Review of a minibinder series against an Amycolatopsis DUF2630 family protein

The starting design is a 72-residue minibinder that lays two helices against a helical face of its target, a DUF2630 family protein from Amycolatopsis.

Starting design: SPEEILKRKEDELERLFFERASKAVRWAKEVLSKEDVEGWVQSFINIIKRVAPKSEVGKELIEELRELAAEP

Target: MGPTSRAITDRLATLLDEEHDLRTRALHHGGGLSDTEQARLRKLEDELDAVMRLLEQRRALSVFDDNDGAAPADEN

This is the structural model for those sequences.
Amino acid sequence: MGPTSRAITDRLATLLDEEHDLRTRALHHGGGLSDTEQARLRKLEDELDAVMRLLEQRRALSVFDDNDGAAPADEN
Amino acid sequence: SPEEILKRKEDELERLFFERASKAVRWAKEVLSKEDVEGWVQSFINIIKRVAPKSEVGKELIEELRELAAEP
């Protein structure tokens, strides 16, 4: 069973939460980001980019499958 | 002043979060039920309330997220 749209949105919310929290804490510490914090942010940004690309891909496939007209004409 | 700089940077972080959340909500409205979209938007609202509870920009962005979820 592939990931549901709900699972993808839950992961996105989790990643956005972690990034927002980390950046806000770093802002309030005044010294900027430690090396560990910088590495974690880079990983979070990479994961966010991957999730956002997955969302765009599923959106494009959903439109193609549902509304392109190929499915009803093709009988599957 | 240091306070003004900190507030501006806080506002920038909230707007960055909002921009990413808005993009995701627009996608979700095309593929999820209205009920699921509303629940997901509440998760983003809860994040802003936890991370920036005193931010006036955060409060405004919460209202914008609710409006975005309610649009047809």

All structures and binding effects described here are model predictions, and experiments might show otherwise.

On the binder's first helix, Leu6, Lys9, Glu10 and Leu13 gather around target Leu27, Phe17 covers target Leu16 and His20, and Trp27 reaches target Ser5, Thr9, Leu55 and Arg59. On its second helix, Trp40 and Phe44 lie along target Thr9, Leu12, Ala13 and Leu16. Binder Arg20, Glu30 and Arg50 form salt bridges with target Glu19, Arg59 and Asp17, respectively. This design serves as the current lead until another outranks it.

The first design combines leucine 6 to glutamate, glutamate 14 to tyrosine and valine 51 to alanine. Predicted binding is diminished. In the lead, Leu6 touches target Leu27 and His28, Glu14 hydrogen-bonds to target His20, and Val51 rests on target His20, Asp21 and Thr24. The variant cannot be placed reliably, so lost nonpolar contact is only a possible cause.

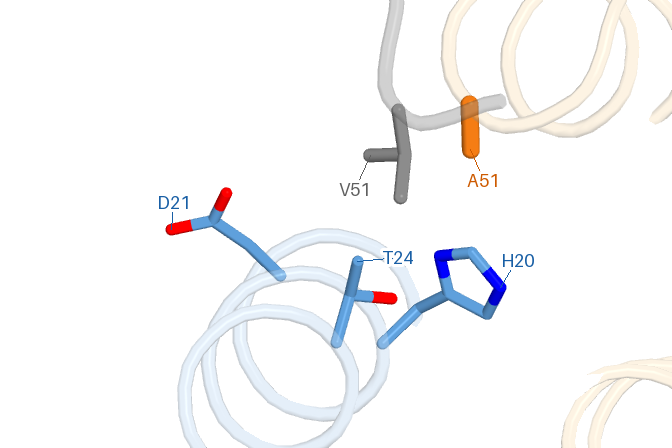
Valine 51 to alanine beside target His20, Asp21 and Thr24, with the old side chain gray, the new one orange and target residues blue. Only one of the repeated predictions is pictured each time, with dashes for its possible hydrogen bonds; the description keeps to bonds found in a majority of the models.

With leucine 6 to histidine, tryptophan 40 to methionine and arginine 50 to tyrosine, modelled affinity seems lower than the current lead's. The mutations remove the tryptophan that meets target Thr9 and Leu12 and the charge that pairs with target Asp17. No dependable pose emerges, and the loss cannot be assigned to any one of the three.

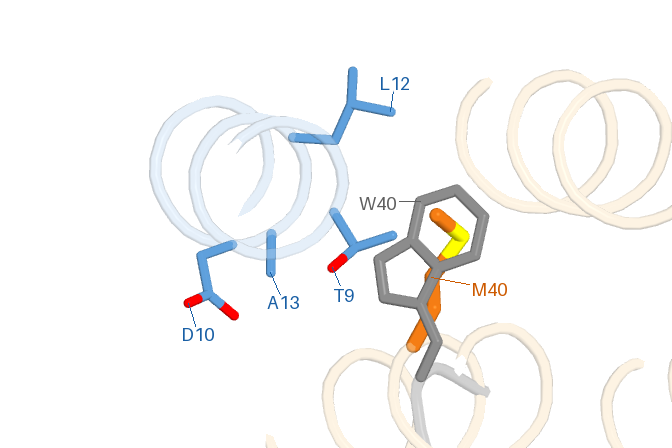
Tryptophan 40 to methionine, with target Thr9, Asp10, Leu12 and Ala13.

Introduced alone, valine 51 to leucine is predicted to be neutral for binding. Leucine keeps target His20 and Asp21 but gives up Thr24, while Leu32 in the binder's loop gains target Arg6 and Thr9. Either aliphatic residue appears acceptable, and the lead keeps valine.

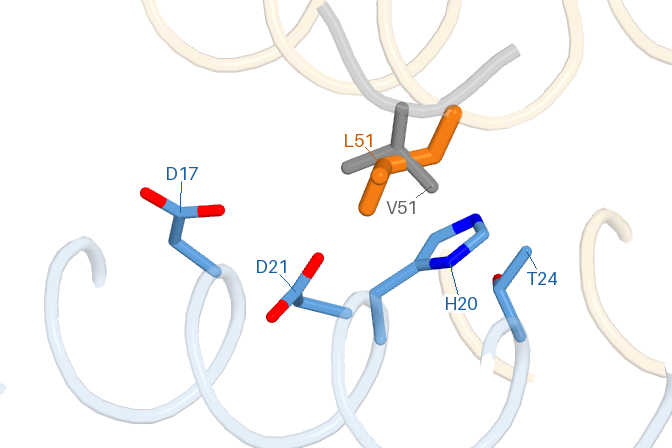
Valine 51 to leucine, with target Asp17, His20, Asp21 and Thr24.

Here phenylalanine 17 to tyrosine, lysine 23 to arginine and valine 51 to phenylalanine are examined together. Computed binding is weakened. In the lead, these positions meet target Leu16 and His20, target Met52, and the patch around target Asp21, respectively. Each replacement is larger, so crowding is plausible, but the pose is too uncertain to confirm it.

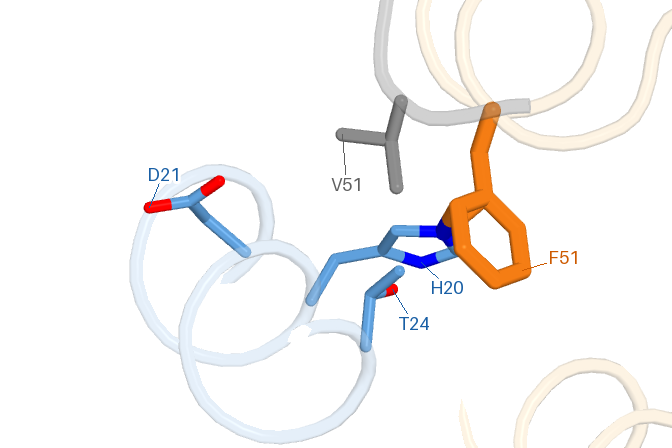
Valine 51 to phenylalanine, with target His20, Asp21 and Thr24.

The phenylalanine 44 to glutamate variant has a lower predicted affinity than the current lead. The original ring extends from the second helix onto target Ala13 and Leu16. No trustworthy pose results, but a carboxylate would probably pay heavily for leaving water to sit on this nonpolar patch.

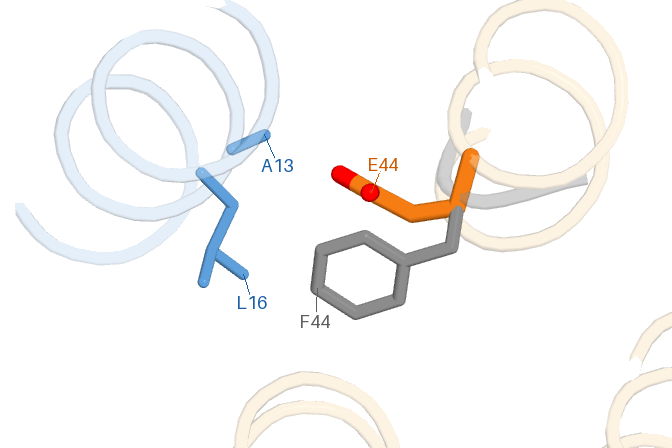
Phenylalanine 44 to glutamate, with target Ala13 and Leu16.

A turn farther along, isoleucine 47 to lysine is a neutral change for modelled binding. Both side chains lie against target Asp17, and lysine forms no salt bridge despite its opposite charge. Binder Val51 also loses touch with target Thr24. The mutation is not kept.

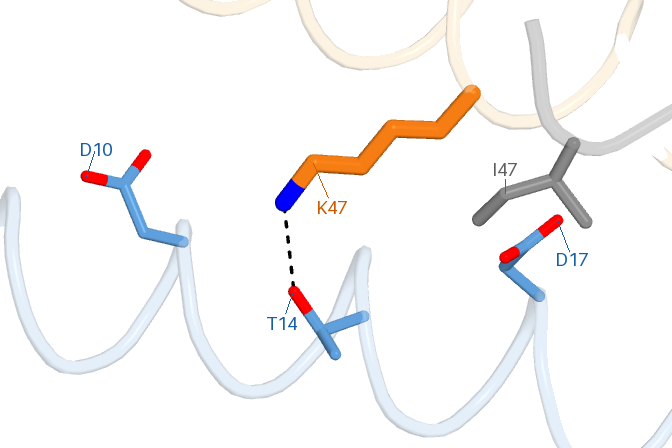
Isoleucine 47 to lysine, with target Asp10, Thr14 and Asp17 and the old binder laid onto the new pose.

The next design changes tryptophan 27 to lysine. Predicted binding is greatly enhanced. On the first helix, tryptophan spans target Ser5, Thr9, Leu55 and Arg59 and hydrogen-bonds to the Leu55 backbone. Lysine instead lies along target Met52 and forms a salt bridge with target Glu56, while binder Val31 gains target Ser5 and Arg58. The new charge pair and packing apparently outweigh two like-charge approaches, binder Lys27 to target Arg59 and binder Glu30 to target Glu56. This design becomes the current lead.

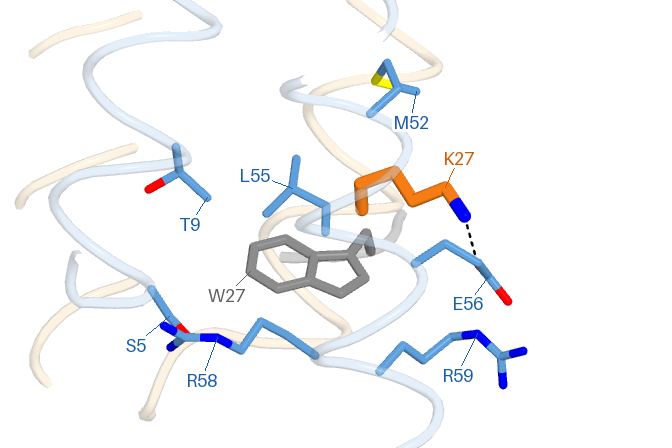
Tryptophan 27 to lysine, with target Ser5, Thr9, Met52, Leu55, Glu56, Arg58 and Arg59.

With leucine 6 to phenylalanine, lysine 9 to glutamate and phenylalanine 44 to aspartate, computed affinity is far lower than the current lead's. The first two positions sit by target Leu27, and the third faces target Ala13 and Leu16. The new contacts are uncertain. Aspartate is a reasonable suspect given the earlier glutamate result, though its effect is not isolated.

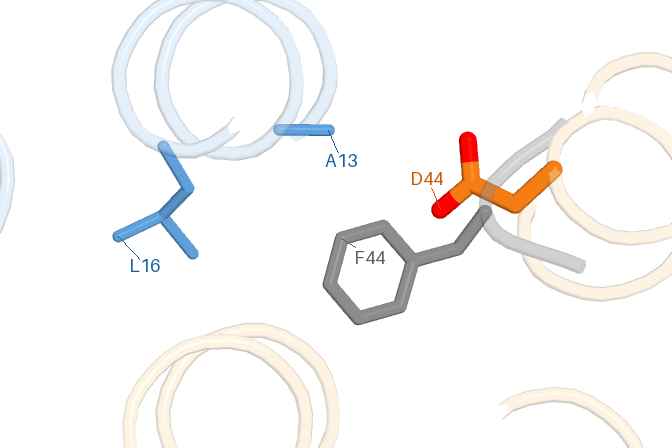
Phenylalanine 44 to aspartate, with target Ala13 and Leu16 and the variant laid onto the earlier design's pose.

Introduced into the first helix, glutamate 14 to leucine is a setback for predicted binding. Glutamate only grazes target His20 in the current lead, and leucine does no more. Elsewhere, binder Leu13, Leu16 and Trp40 gain contacts, while binder Val31 and Leu32 lose theirs with target Ser5, and Leu32 also leaves target Arg6. The contacts do not clearly explain the result.

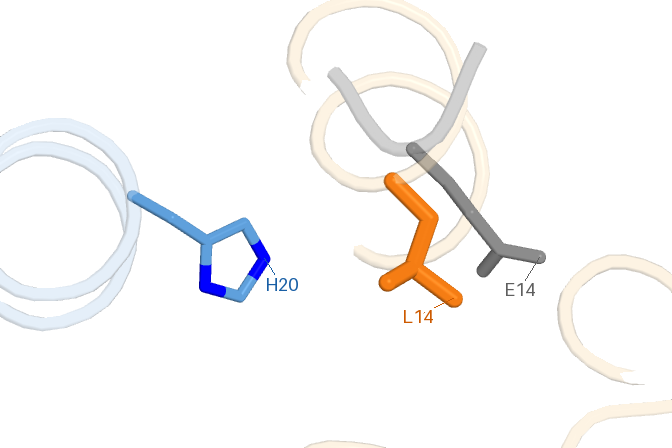
Glutamate 14 to leucine, with target His20.

Here tryptophan 40 to leucine is examined. Modelled binding is enhanced. In the lead, tryptophan lies over target Arg6, Thr9 and Asp10 and hydrogen-bonds to the Thr9 backbone. Leucine settles on target Thr9 and Leu12, a less polar setting that may suit a compact hydrophobic side chain. Among other shifts, binder Leu32 trades target Arg6 and Thr9 for target Leu55, and binder Leu16 gains target Arg23. The mutation joins Lys27 in the current lead.

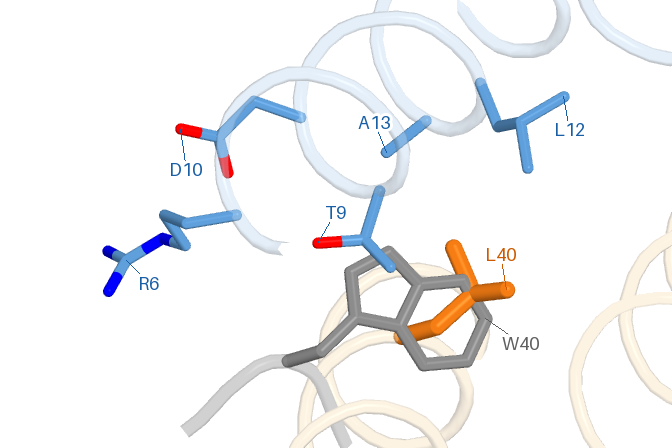
Tryptophan 40 to leucine, with target Arg6, Thr9, Asp10, Leu12 and Ala13.

The alanine 21 to leucine variant is expected to bind less tightly than the current lead. This first-helix alanine scarcely reaches target Leu16, whereas leucine makes real contact. However, binder Leu16, Arg20 and Ala24 lose their packing against target Arg23, Glu19 and Leu12, respectively. The added bulk may prop up the middle of the helix, despite new contacts toward its ends.

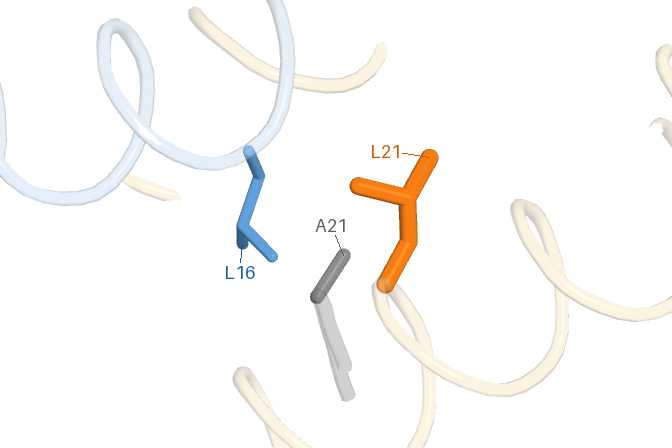
Alanine 21 to leucine, with target Leu16.

Together, phenylalanine 17 to methionine, lysine 23 to methionine and leucine 32 to glutamate are a large setback for predicted binding. Binder Met17 keeps target His20 but loses target Leu16, and Met23 touches target Met52 as lysine does. In the loop, Glu32 hydrogen-bonds to target Ser5 in place of leucine's contact with target Leu55. Losing contact with both target leucines probably costs more than the hydrogen bond returns, but the effects cannot be separated.

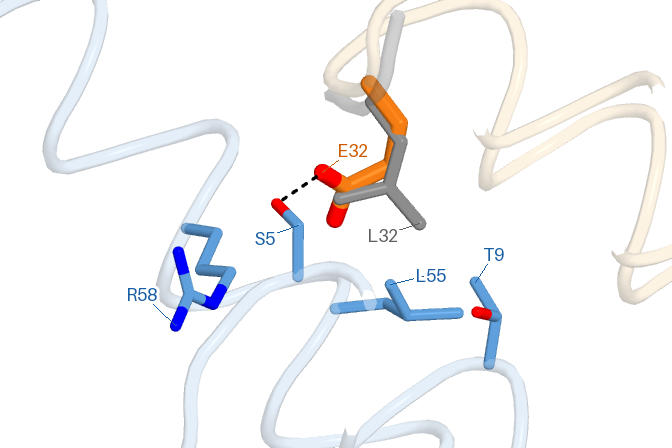
Leucine 32 to glutamate, with target Ser5, Thr9, Leu55 and Arg58.

Another design combines alanine 28 to tyrosine, valine 31 to leucine and phenylalanine 44 to serine. Computed binding is sharply diminished. In the lead, Ala28 just brushes target Leu55, and Val31 fits against target Leu55, Arg58 and Arg59. The variant has no reliable placement. Crowding at the end of the first helix and removal of the ring over target Ala13 and Leu16 could both contribute.

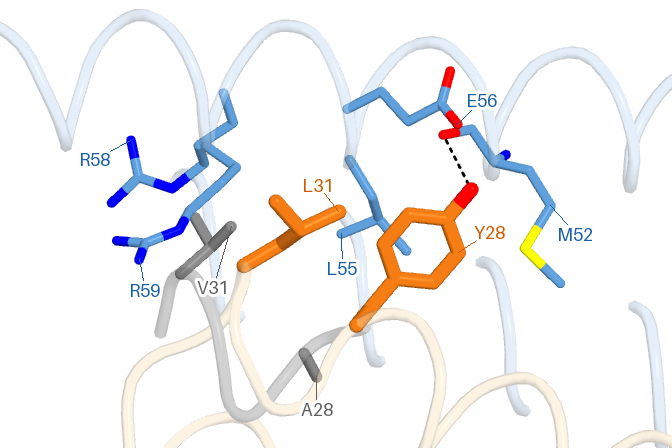
Valine 31 to leucine and alanine 28 to tyrosine, with target Met52, Leu55, Glu56, Arg58 and Arg59.

With glutamate 10 to tyrosine, arginine 20 to lysine and aspartate 36 to proline, predicted affinity is higher than the current lead's. Binder Tyr10 exchanges a hydrogen bond to target His28 for packing against target Thr24 and Leu27. Lys20 preserves arginine's salt bridges with target Glu19 and Glu45, Pro36 touches target Ser5 as aspartate does, and binder Leu40 gains target Ala13. The ring may bury more surface and proline may steady the start of the second helix, but no mutation can be credited alone. All three enter the current lead.

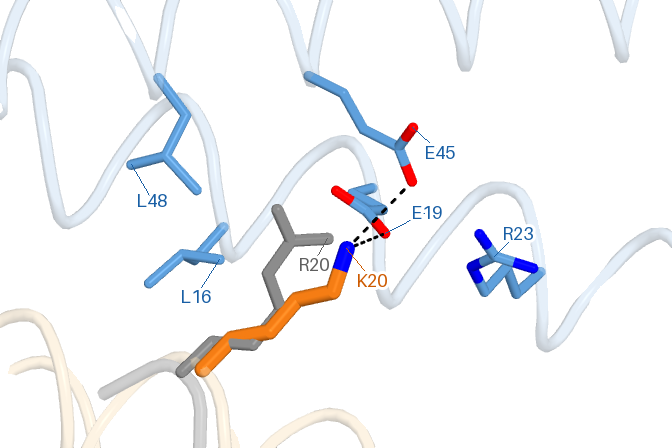
Arginine 20 to lysine, with target Leu16, Glu19, Arg23, Glu45 and Leu48.

Introduced into the second helix, serine 43 to glutamine is neutral for modelled binding. Glutamine rests on target Ala13, which serine hardly reaches. The extra contact from a polar side chain seems to add little, and serine stays.

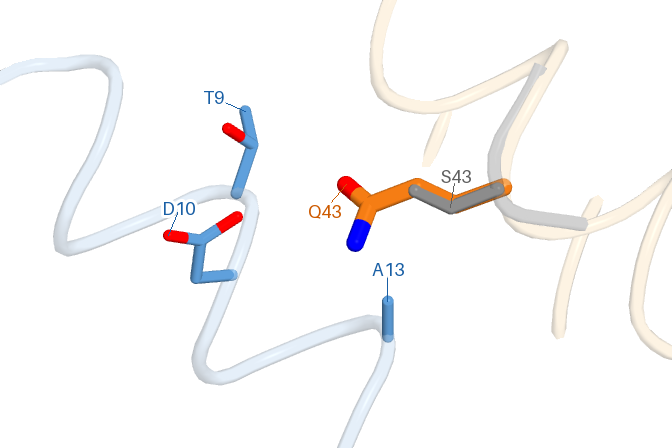
Serine 43 to glutamine, with target Thr9, Asp10 and Ala13.

Here glutamate 35 to tryptophan, phenylalanine 44 to methionine and arginine 50 to serine are examined, all on the second helix. Predicted binding is greatly diminished. Neither residue at position 35 holds a steady target contact. Met44 keeps target Leu16 but loses Ala13, and Ser50 gives up the salt bridge with target Asp17. Binder Lys20, Lys23 and Ala24 also lose packing, although Leu13 and Glu14 gain contacts. The cost is plausibly shared across both helices.

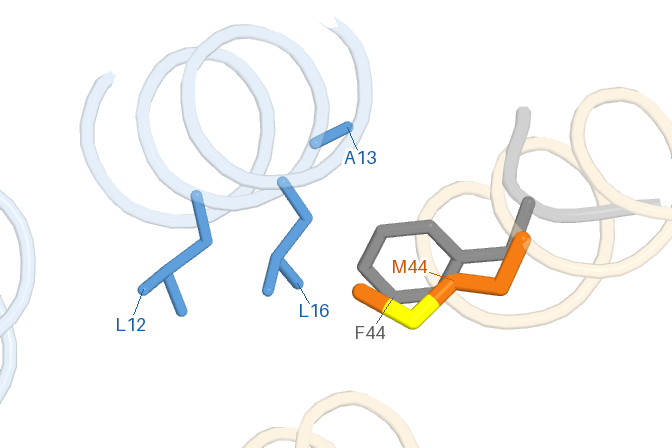
Phenylalanine 44 to methionine, with target Leu12, Ala13 and Leu16.

The valine 31 to asparagine variant has a far lower computed affinity than the current lead. Valine touches target Leu55, Arg58 and Arg59, whereas asparagine keeps only Arg59, and the binder shifts on the target. Since the two side chains are similar in size, this site appears to need a nonpolar surface.

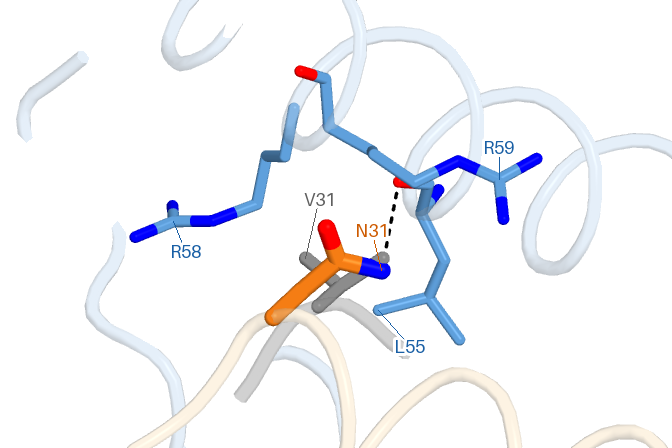
Valine 31 to asparagine, with target Leu55, Arg58 and Arg59.

The best design overall carries glutamate 10 to tyrosine, arginine 20 to lysine, tryptophan 27 to lysine, aspartate 36 to proline and tryptophan 40 to leucine. Its interface is modelled with confidence, and it is predicted to bind far better than the starting design.

Final design: SPEEILKRKYDELERLFFEKASKAVRKAKEVLSKEPVEGLVQSFINIIKRVAPKSEVGKELIEELRELAAEP

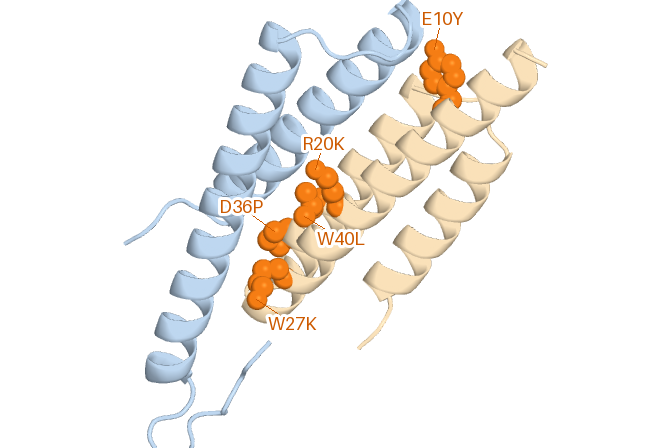
The whole final complex, with the target pale blue, the binder pale orange and the side chains that differ from the start as orange spheres.

The predictions favor a binder that covers target Leu12, Ala13, Leu16 and Leu55 with nonpolar side chains of fitting size. Single mutations give the clearest evidence, preferring valine to asparagine at binder position 31, leucine to tryptophan at 40, and phenylalanine to glutamate at 44. Binder Phe17 and Leu32 belong to the same surface and Tyr10 adds packing at target Leu27, although support for these, as for Pro36, comes only from combined mutations.

Around that surface, the predictions favor positive charges facing the target's acids, above all binder Lys27 opposite target Glu56. Binder Lys20 and Arg50 also form salt bridges, though neither is tested alone. Binder positions 43, 47 and 51 each tolerate a substitution without gain. The changes to avoid are polar or acidic residues at binder positions 31 and 44, added bulk at 21, leucine at 14, and tryptophan at 27 or 40, where smaller side chains are predicted to serve better.